User: The target is an aldehyde-activating protein from Gammaproteobacteria.

Target sequence: MNYSSTCSCGKVAIKISLPKNIEEYEPRACDCDFCMARSLSYLSDSNGQLKVYHSSELEPFKQGSEQASFWQCSSCHDLVVVTCEIDNHTKGAINARMFEKQYNLKPAVSVSPKTLAPEEKLNRWNTVWLKVEFCD

Starting nanobody, numbered sequentially: EVQLVESGGGLVQPGGSLRLSCTTSTSDFSKYYLGWYRQAPGKQRELVASIGIGGYANYADSMKGRFTISRDNARNTVFLEMNNLTTEDTAVYYCNAQRRSGSGRLQDYWGQGTQVTVSS

Co-folded model of the target and the binder:
């Protein structure tokens, strides 16, 4: 199933391919201070794919264990995607807010990835995150 | 390889100010995403501030209004102005630079860090 969205200002566009209906997913909300302060939650599926268009309009920064990069729009500052590099592939999760205006998403569930060792985080992300391609 | 050299750390009293600098060894500085991170003893390294290629700044919520990140592309330098410091700001401060490679992959580089100590 294929879905499209943009950041609030329209400069960054995304296309996501999911094996299930997007409304069947439970967004995952990290309980770290950064994510809680911003009410962030994420969607992913290891059998899905995410394409990010006009990715030069995104600015990365690191948080938490610094194994992942957070990408926000340089104009509207929406957080679009979080990514990491695993085995020469980019894996990631999309901010659920990218779809909340278009779809009736399930309530987010709390998760605590900060309690995992660094290698355990990578293994978890590899098993649950999307394949990501940055398109310009 | 890109080298990042932090300077400007030191001992300061509560309520004081410091300006950190990070100079890079690259000719392509304007293509780097830059940030300041900090690590207190026994804690995870955390974002303080980041600044994009176009100069847009992002701050950790706890730094609200006290810290300012800026970049000077002509001098290959990123700055962190830190005001109204408290003992909770005591940490090693690290400069980070990120760039996309020709393959599109994101690569990042870290400095060695500069110590900031806030003590009465």
């Amino acid at each position: 199933m294929n879905y499209s969205s943009t950041c609030s200002c329209g400069k960054v566009a995304i296309k996501i391919s999911l094996p299930k209906n997007i409304e069947e997913y439970e967004p995952r909300a990290c309980d770290c201070d950064f994510c809680m302060a911003r009410s962030l939650s994420y969607l992913s599926d290891s059998n899905g794919q995410l394409k990010v268009y006009h990715s030069s309009e995104l600015e990365p920064f690191k948080q938490g264990s610094e194994q992942a990069s957070f990408w926000q729009c340089s104009s509207c500052h929406d957080l679009v995607v979080v990514t990491c590099e695993i085995d020469n592939h980019t894996k990631g999760a999309i901010n659920a807010r990218m779809f909340e205006k278009q779809y009736n998403l399930k309530p987010a569930v709390s998760v605590s990835p900060k309690t995992l060792a660094p290698e355990e985080k990578l293994n978890r992300w590899n098993t649950v995150w999307l394949k990501v391609e940055f398109c310009d | 390889e890109v080298q990042l050299v932090e300077s400007g750390g030191g001992l300061v009293q509560p309520g004081g100010s410091l300006r950190l600098s990070c100079t890079t060894s690259t000719s392509d500085f304007s293509k780097y995403y830059l940030g300041w991170y900090r690590q207190a003893p026994g804690k995870q390294r955390e974002l303080v501030a980041s600044i994009g290629i176009g100069g847009y700044a992002n701050y950790a919520d706890s730094m609200k209004g006290r810290f300012t990140i800026s970049r000077d592309n002509a001098r290959n330098t990123v700055f962190l102005e830190m005001n109204n410091l408290t003992t909770e700001d005591t940490a090693v401060y690290y400069c980070n630079a990120q760039r996309r490679s020709g393959s599109g992959r994101l690569q990042d580089y870290w400095g060695q860090g500069t110590q900031v100590t806030v003590s009465s």

Model: All structures and binding outcomes here are computed by a model, not measured.

User: For the first trial, does p.Ile53Arg + p.Ser103Gly in the nanobody improve predicted binding?

Model: Yes, and both mutations are carried forward. In CDR2, Ile53 only grazes the target's Glu59, whereas Arg53 hydrogen-bonds to it through its own backbone. In CDR3, Ser103 has no stable contact, while Gly103 brushes target Phe134. The binder's Arg105 also settles against target Glu85. The loops may sit better, but neither mutation can be credited alone.

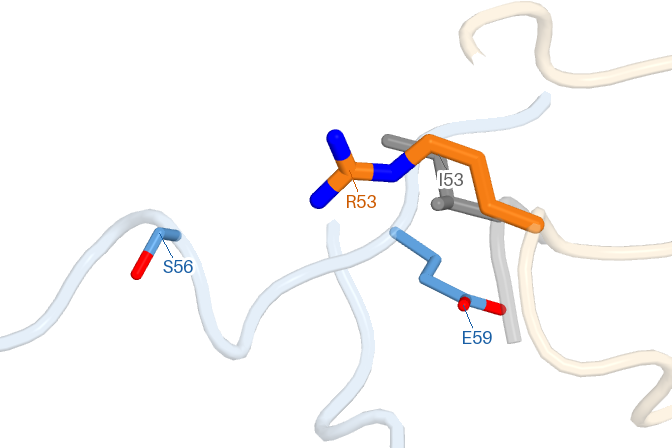
Close-up of p.Ile53Arg near target Ser56 and Glu59, with the old side chain gray, the new one orange and target residues blue. Each close-up shows one of several predicted models, with close polar atoms joined by dashes; the text goes by what most predictions agree on, which may be fewer bonds.

User: My colleague expects the p.Gly52Lys variant to bind more poorly than the best design so far. Do you agree?

Model: Yes, predicted binding is far weaker. Gly52 in CDR2 lightly touches target Glu59. Lysine might seem a natural partner for that acid, yet the variant has no reliable placement on the target. There may be no room for a long side chain.

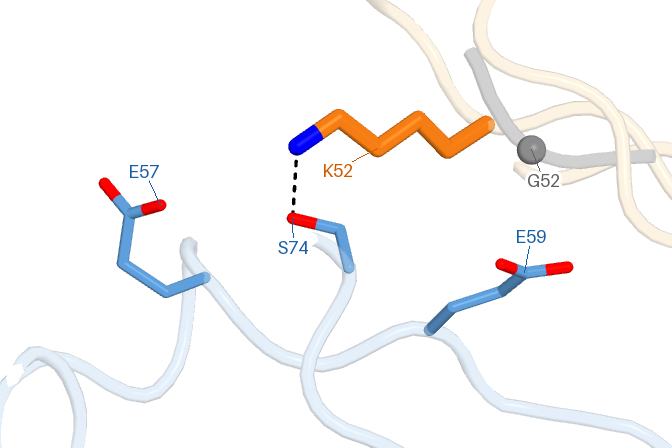
Close-up of p.Gly52Lys near target Glu57, Glu59 and Ser74.

User: Is predicted binding lost with p.Arg53Ile + p.Gln98Met + p.Arg100Thr?

Model: Yes, it declines sharply, and the model cannot settle on a complex. Beforehand, Arg53 bonds to target Glu59, and Gln98 in CDR3 skims target Pro60 to Lys62 and Ser69. Arg100 hydrogen-bonds to target Ser55 and lies against target Trp71. Threonine is probably too short to do both, though the other mutations may contribute.

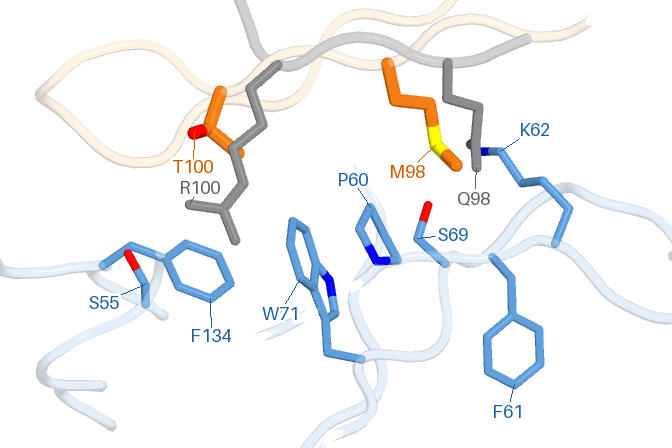
Close-up of p.Arg100Thr and p.Gln98Met near target Ser55, Pro60, Lys62 and Trp71.

User: Does the p.Gly52Tyr variant lose affinity?

Model: Yes, much of its predicted affinity is lost, and no convincing binding arrangement remains. An aromatic ring beside target Glu59 fares as badly as lysine, suggesting that the difficulty is size more than charge.

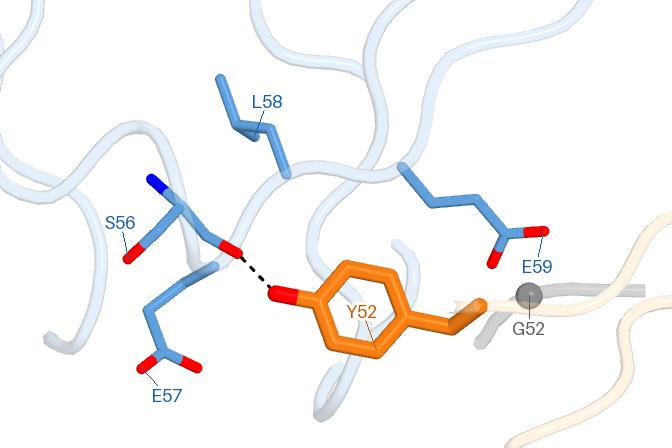
Close-up of p.Gly52Tyr near target Ser56 to Glu59.

User: Is the interaction likely to be reinforced by p.Tyr56Thr + p.Gln98Trp + p.Arg100Thr?

Model: No, it is predicted to be severely undermined, leaving the new contacts uncertain. The mutations remove the CDR2 ring resting on target His77, put a bulky side chain near target Pro60, and again remove the arginine spanning target Ser55 and Trp71. Any of these could be responsible.

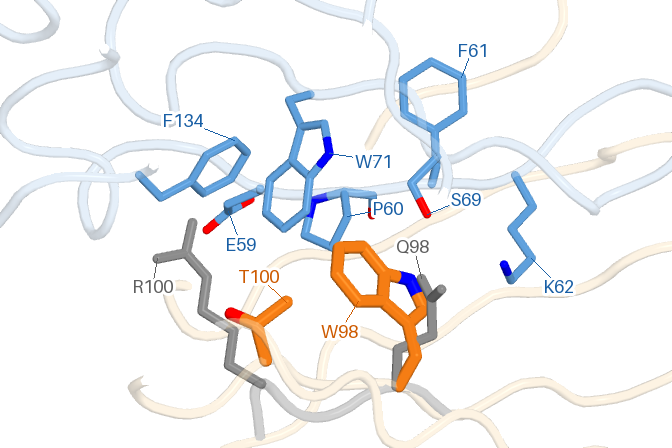
Close-up of p.Arg100Thr and p.Gln98Trp, laid onto the earlier design's pose, near target Pro60, Lys62 and Trp71.

User: Does p.Gly52Arg + p.Gly54Arg improve binding?

Model: No, it makes predicted binding much worse, with no dependable fit. Both glycines lie just against target Glu59, and arginines probably crowd this spot despite their complementary charge. Since other large residues at binder position 52 suffice for such a drop, this says little about position 54.

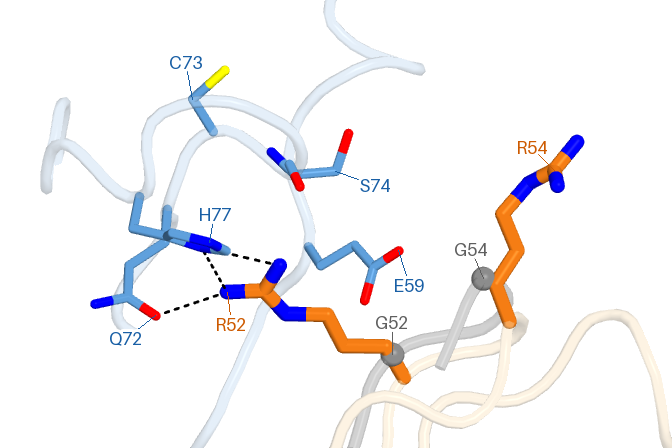
Close-up of p.Gly52Arg and p.Gly54Arg near target Glu59, Gln72, Ser74 and His77.

User: Is my colleague right to expect poorer binding from p.Tyr56Met + p.Asp108Glu?

Model: Yes, far poorer in the prediction, which cannot place the nanobody with confidence. Tyr56 rests on target His77, and Asp108 in CDR3 forms a salt bridge with target Lys62. Methionine lacks the flat ring, while glutamate holds the same charge farther out. Either could spoil the fit.

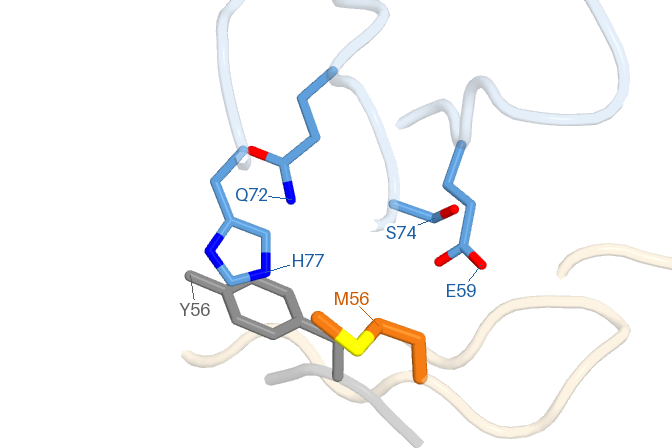
Close-up of p.Tyr56Met near target Glu59, Gln72, Ser74 and His77.

User: Is binding lost with p.Gly103Ile + p.Leu106Ile?

Model: No, it is predicted to stay about the same, so the pair is not adopted. Ile103 presses on target Phe134, which glycine only brushes, and Ile106 keeps leucine's hydrophobic contact with target Pro60 and Trp71. However, the binder's Arg100 loses its hold on the target's Ser55 side chain and Trp71, and Arg105 leaves target Glu85. Gains and losses may cancel.

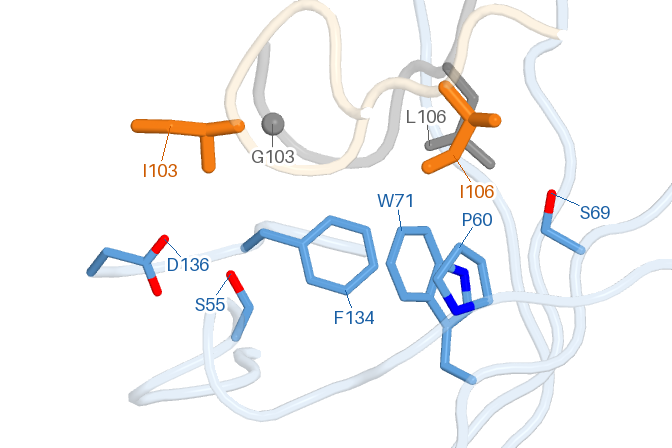
Close-up of p.Leu106Ile and p.Gly103Ile near target Pro60, Trp71 and Phe134.

User: Does the p.Gly52Asn + p.Arg100Tyr + p.Asp108Glu variant lose affinity?

Model: Yes, predicted affinity falls steeply, and no trustworthy complex emerges. This adds a side chain beside target Glu59, replaces the arginine bonded to target Ser55 and lengthens the acid paired with target Lys62. Their effects cannot be separated.

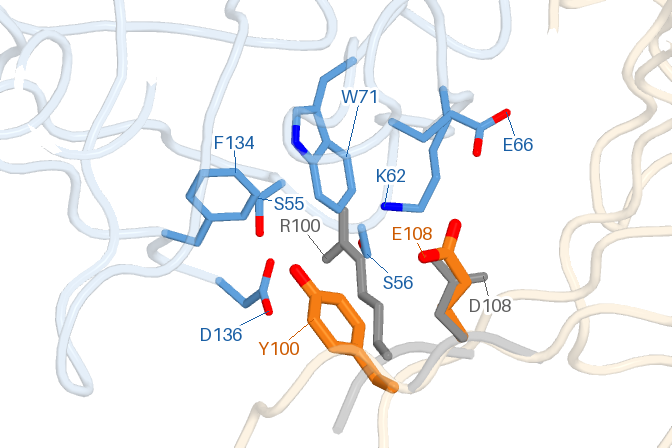
Close-up of p.Arg100Tyr and p.Asp108Glu, laid onto the earlier design's pose, near target Ser55, Lys62 and Trp71.

User: Is the interaction likely to be reinforced by p.Gly104Ala?

Model: Yes, the prediction is greatly strengthened, and this becomes the best design so far. Gly104 in CDR3 hovers near target Trp71, Glu85, Thr90 and Phe134, whereas alanine sits against Phe134. Its methyl group plausibly fills a small hydrophobic gap and may also stiffen the loop.

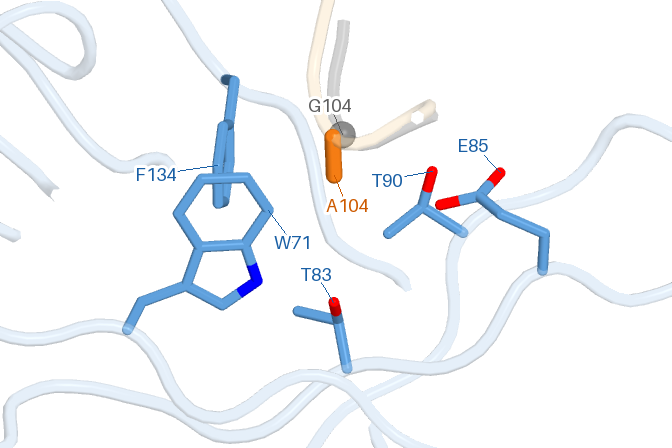
Close-up of p.Gly104Ala near target Trp71, Thr83, Glu85, Thr90 and Phe134.

User: Does p.Tyr59Phe + p.Gly103Asp improve binding?

Model: No, predicted binding is far worse. Phe59 in CDR2 keeps tyrosine's backbone hydrogen bond to target Arg38. Asp103 moves against target Phe134, where a charge may be unwelcome. Elsewhere, the binder's Gln98 leaves target Lys62 and Arg100 loses a bond to target Leu58, though Arg45 and Ala104 gain contacts. These shifts do not clearly explain so large a drop.

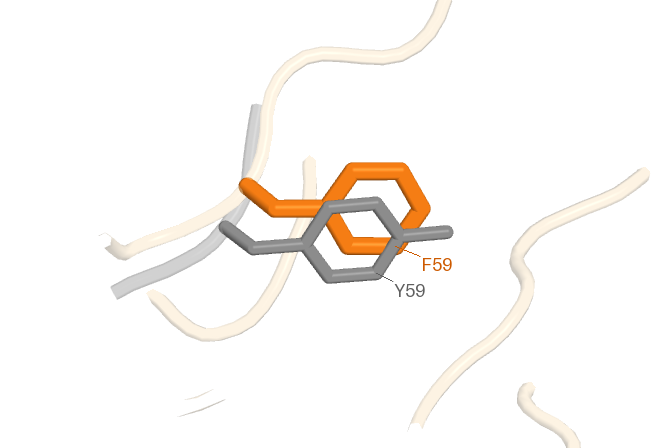
Close-up of p.Tyr59Phe, with no target residue near enough to be drawn.

User: My colleague suspects that p.Gly54Ser weakens binding. What is your opinion?

Model: No, predicted binding is comparable, and the best design so far stands. Where glycine only grazes target Glu59, serine hydrogen-bonds to it through both backbone and side chain. Those bonds may merely replace ones made with water.

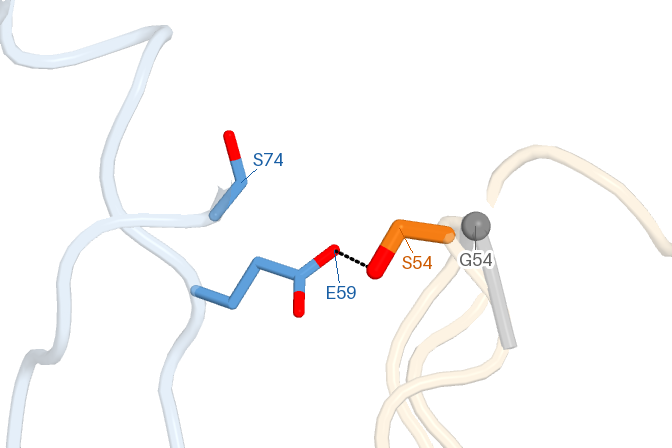
Close-up of p.Gly54Ser near target Glu59 and Ser74.

User: Is binding lost with p.Arg53Ile + p.Gly54Ser + p.Gln98Leu?

Model: No, predicted binding improves, and all three mutations are kept. Ile53 retains the backbone bond to target Glu59, so that bond does not need arginine, and Ser54 again bonds to Glu59. Gln98 leans on target Lys62, while Leu98 also covers target Pro60, a suitably nonpolar partner. With serine neutral alone, leucine is a plausible contributor, but its effect is not isolated.

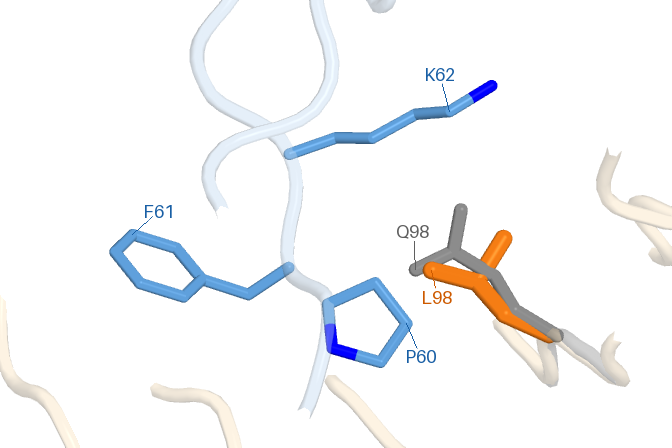
Close-up of p.Gln98Leu near target Pro60, Phe61 and Lys62.

User: Does the p.Tyr33Phe + p.Arg100Tyr variant lose affinity?

Model: Yes, a large loss is predicted. Phe33 in CDR1 keeps tyrosine's contacts with target Glu59 and Pro60. Tyr100 still lies on target Trp71 but lacks arginine's hydrogen bonds to the backbone of target Ser55 and Leu58. The binder's Leu47 and Asn58 also lose contacts, although Arg45 gains a salt bridge to target Glu66. The missing arginine bonds are the likeliest cause, though Phe33 may share the blame.

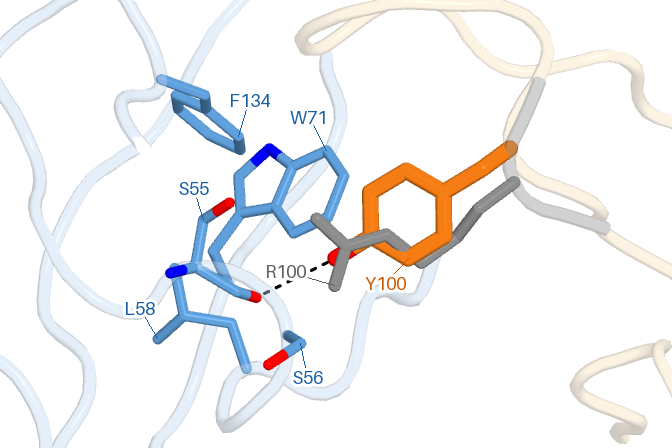
Close-up of p.Arg100Tyr near target Ser55, Leu58 and Trp71.

User: Is the interaction likely to be reinforced by p.Tyr33Thr + p.Gly103Ser + p.Asp108Asn?

Model: No, it is predicted to be badly undermined. Thr33 trades the ring's packing on target Glu59 and Pro60 for a hydrogen bond to Pro60's backbone. Ser103 only brushes target Phe134, and uncharged Asn108 loses the salt bridge to target Lys62. The binder's Leu98 also slips off target Pro60. New contacts elsewhere apparently fail to compensate.

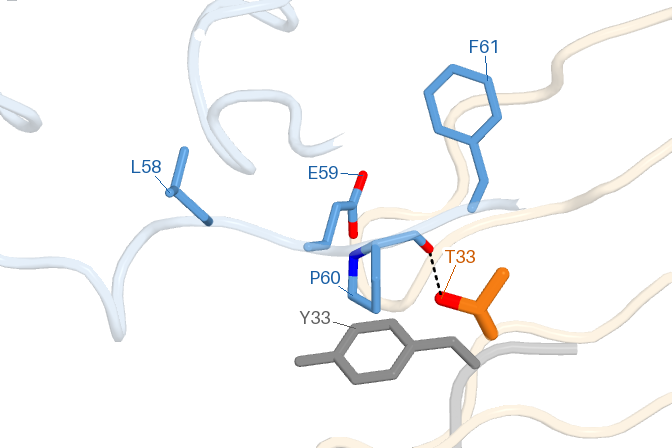
Close-up of p.Tyr33Thr near target Leu58 to Phe61.

User: Which design is best overall?

Model: The one carrying p.Gly54Ser + p.Gln98Leu + p.Ser103Gly + p.Gly104Ala relative to the start. Its interface is modelled with confidence, and its predicted binding is far stronger than the original's.

Final sequence: EVQLVESGGGLVQPGGSLRLSCTTSTSDFSKYYLGWYRQAPGKQRELVASIGISGYANYADSMKGRFTISRDNARNTVFLEMNNLTTEDTAVYYCNALRRSGGARLQDYWGQGTQVTVSS

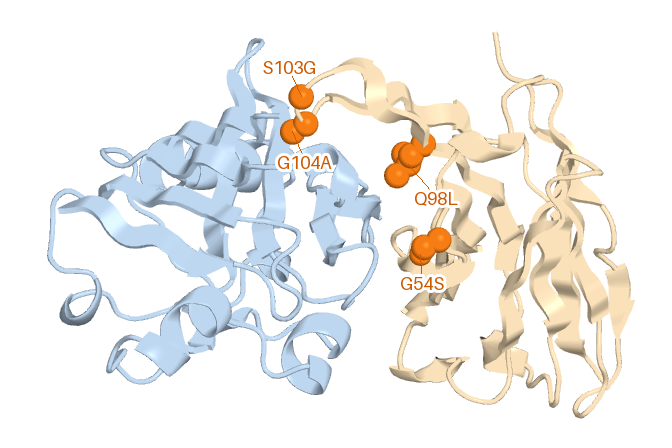
The whole final complex, with the target pale blue, the binder pale orange and side chains that differ from the start as orange spheres.

User: What does this target want from a binder?

Model: The predictions favor a close fit along the target's Glu59 to Lys62 stretch and compact hydrophobic side chains around its Pro60, Trp71 and Phe134. The clearest gain is binder Ala104 against target Phe134, while Leu98 and Leu106 cover target Pro60. Along target Glu59, the binder does best with glycine at 52, a backbone bond from 53, and serine or glycine at 54.

They also favor keeping binder Arg100 for the backbone of target Ser55 and Leu58, Asp108 for target Lys62, Tyr33 on target Pro60 and Tyr56 on target His77, although these are only changed in combinations. Untested framework residues add support: Tyr37 meets target Lys62, Asp61 pairs with target Arg38, and Trp110 rests on target Glu66.

Avoid bulk at binder position 52, even with a complementary charge, and be wary of replacing Arg100 or putting an acid at 103. An extra hydrogen bond or contact does not by itself improve predicted binding.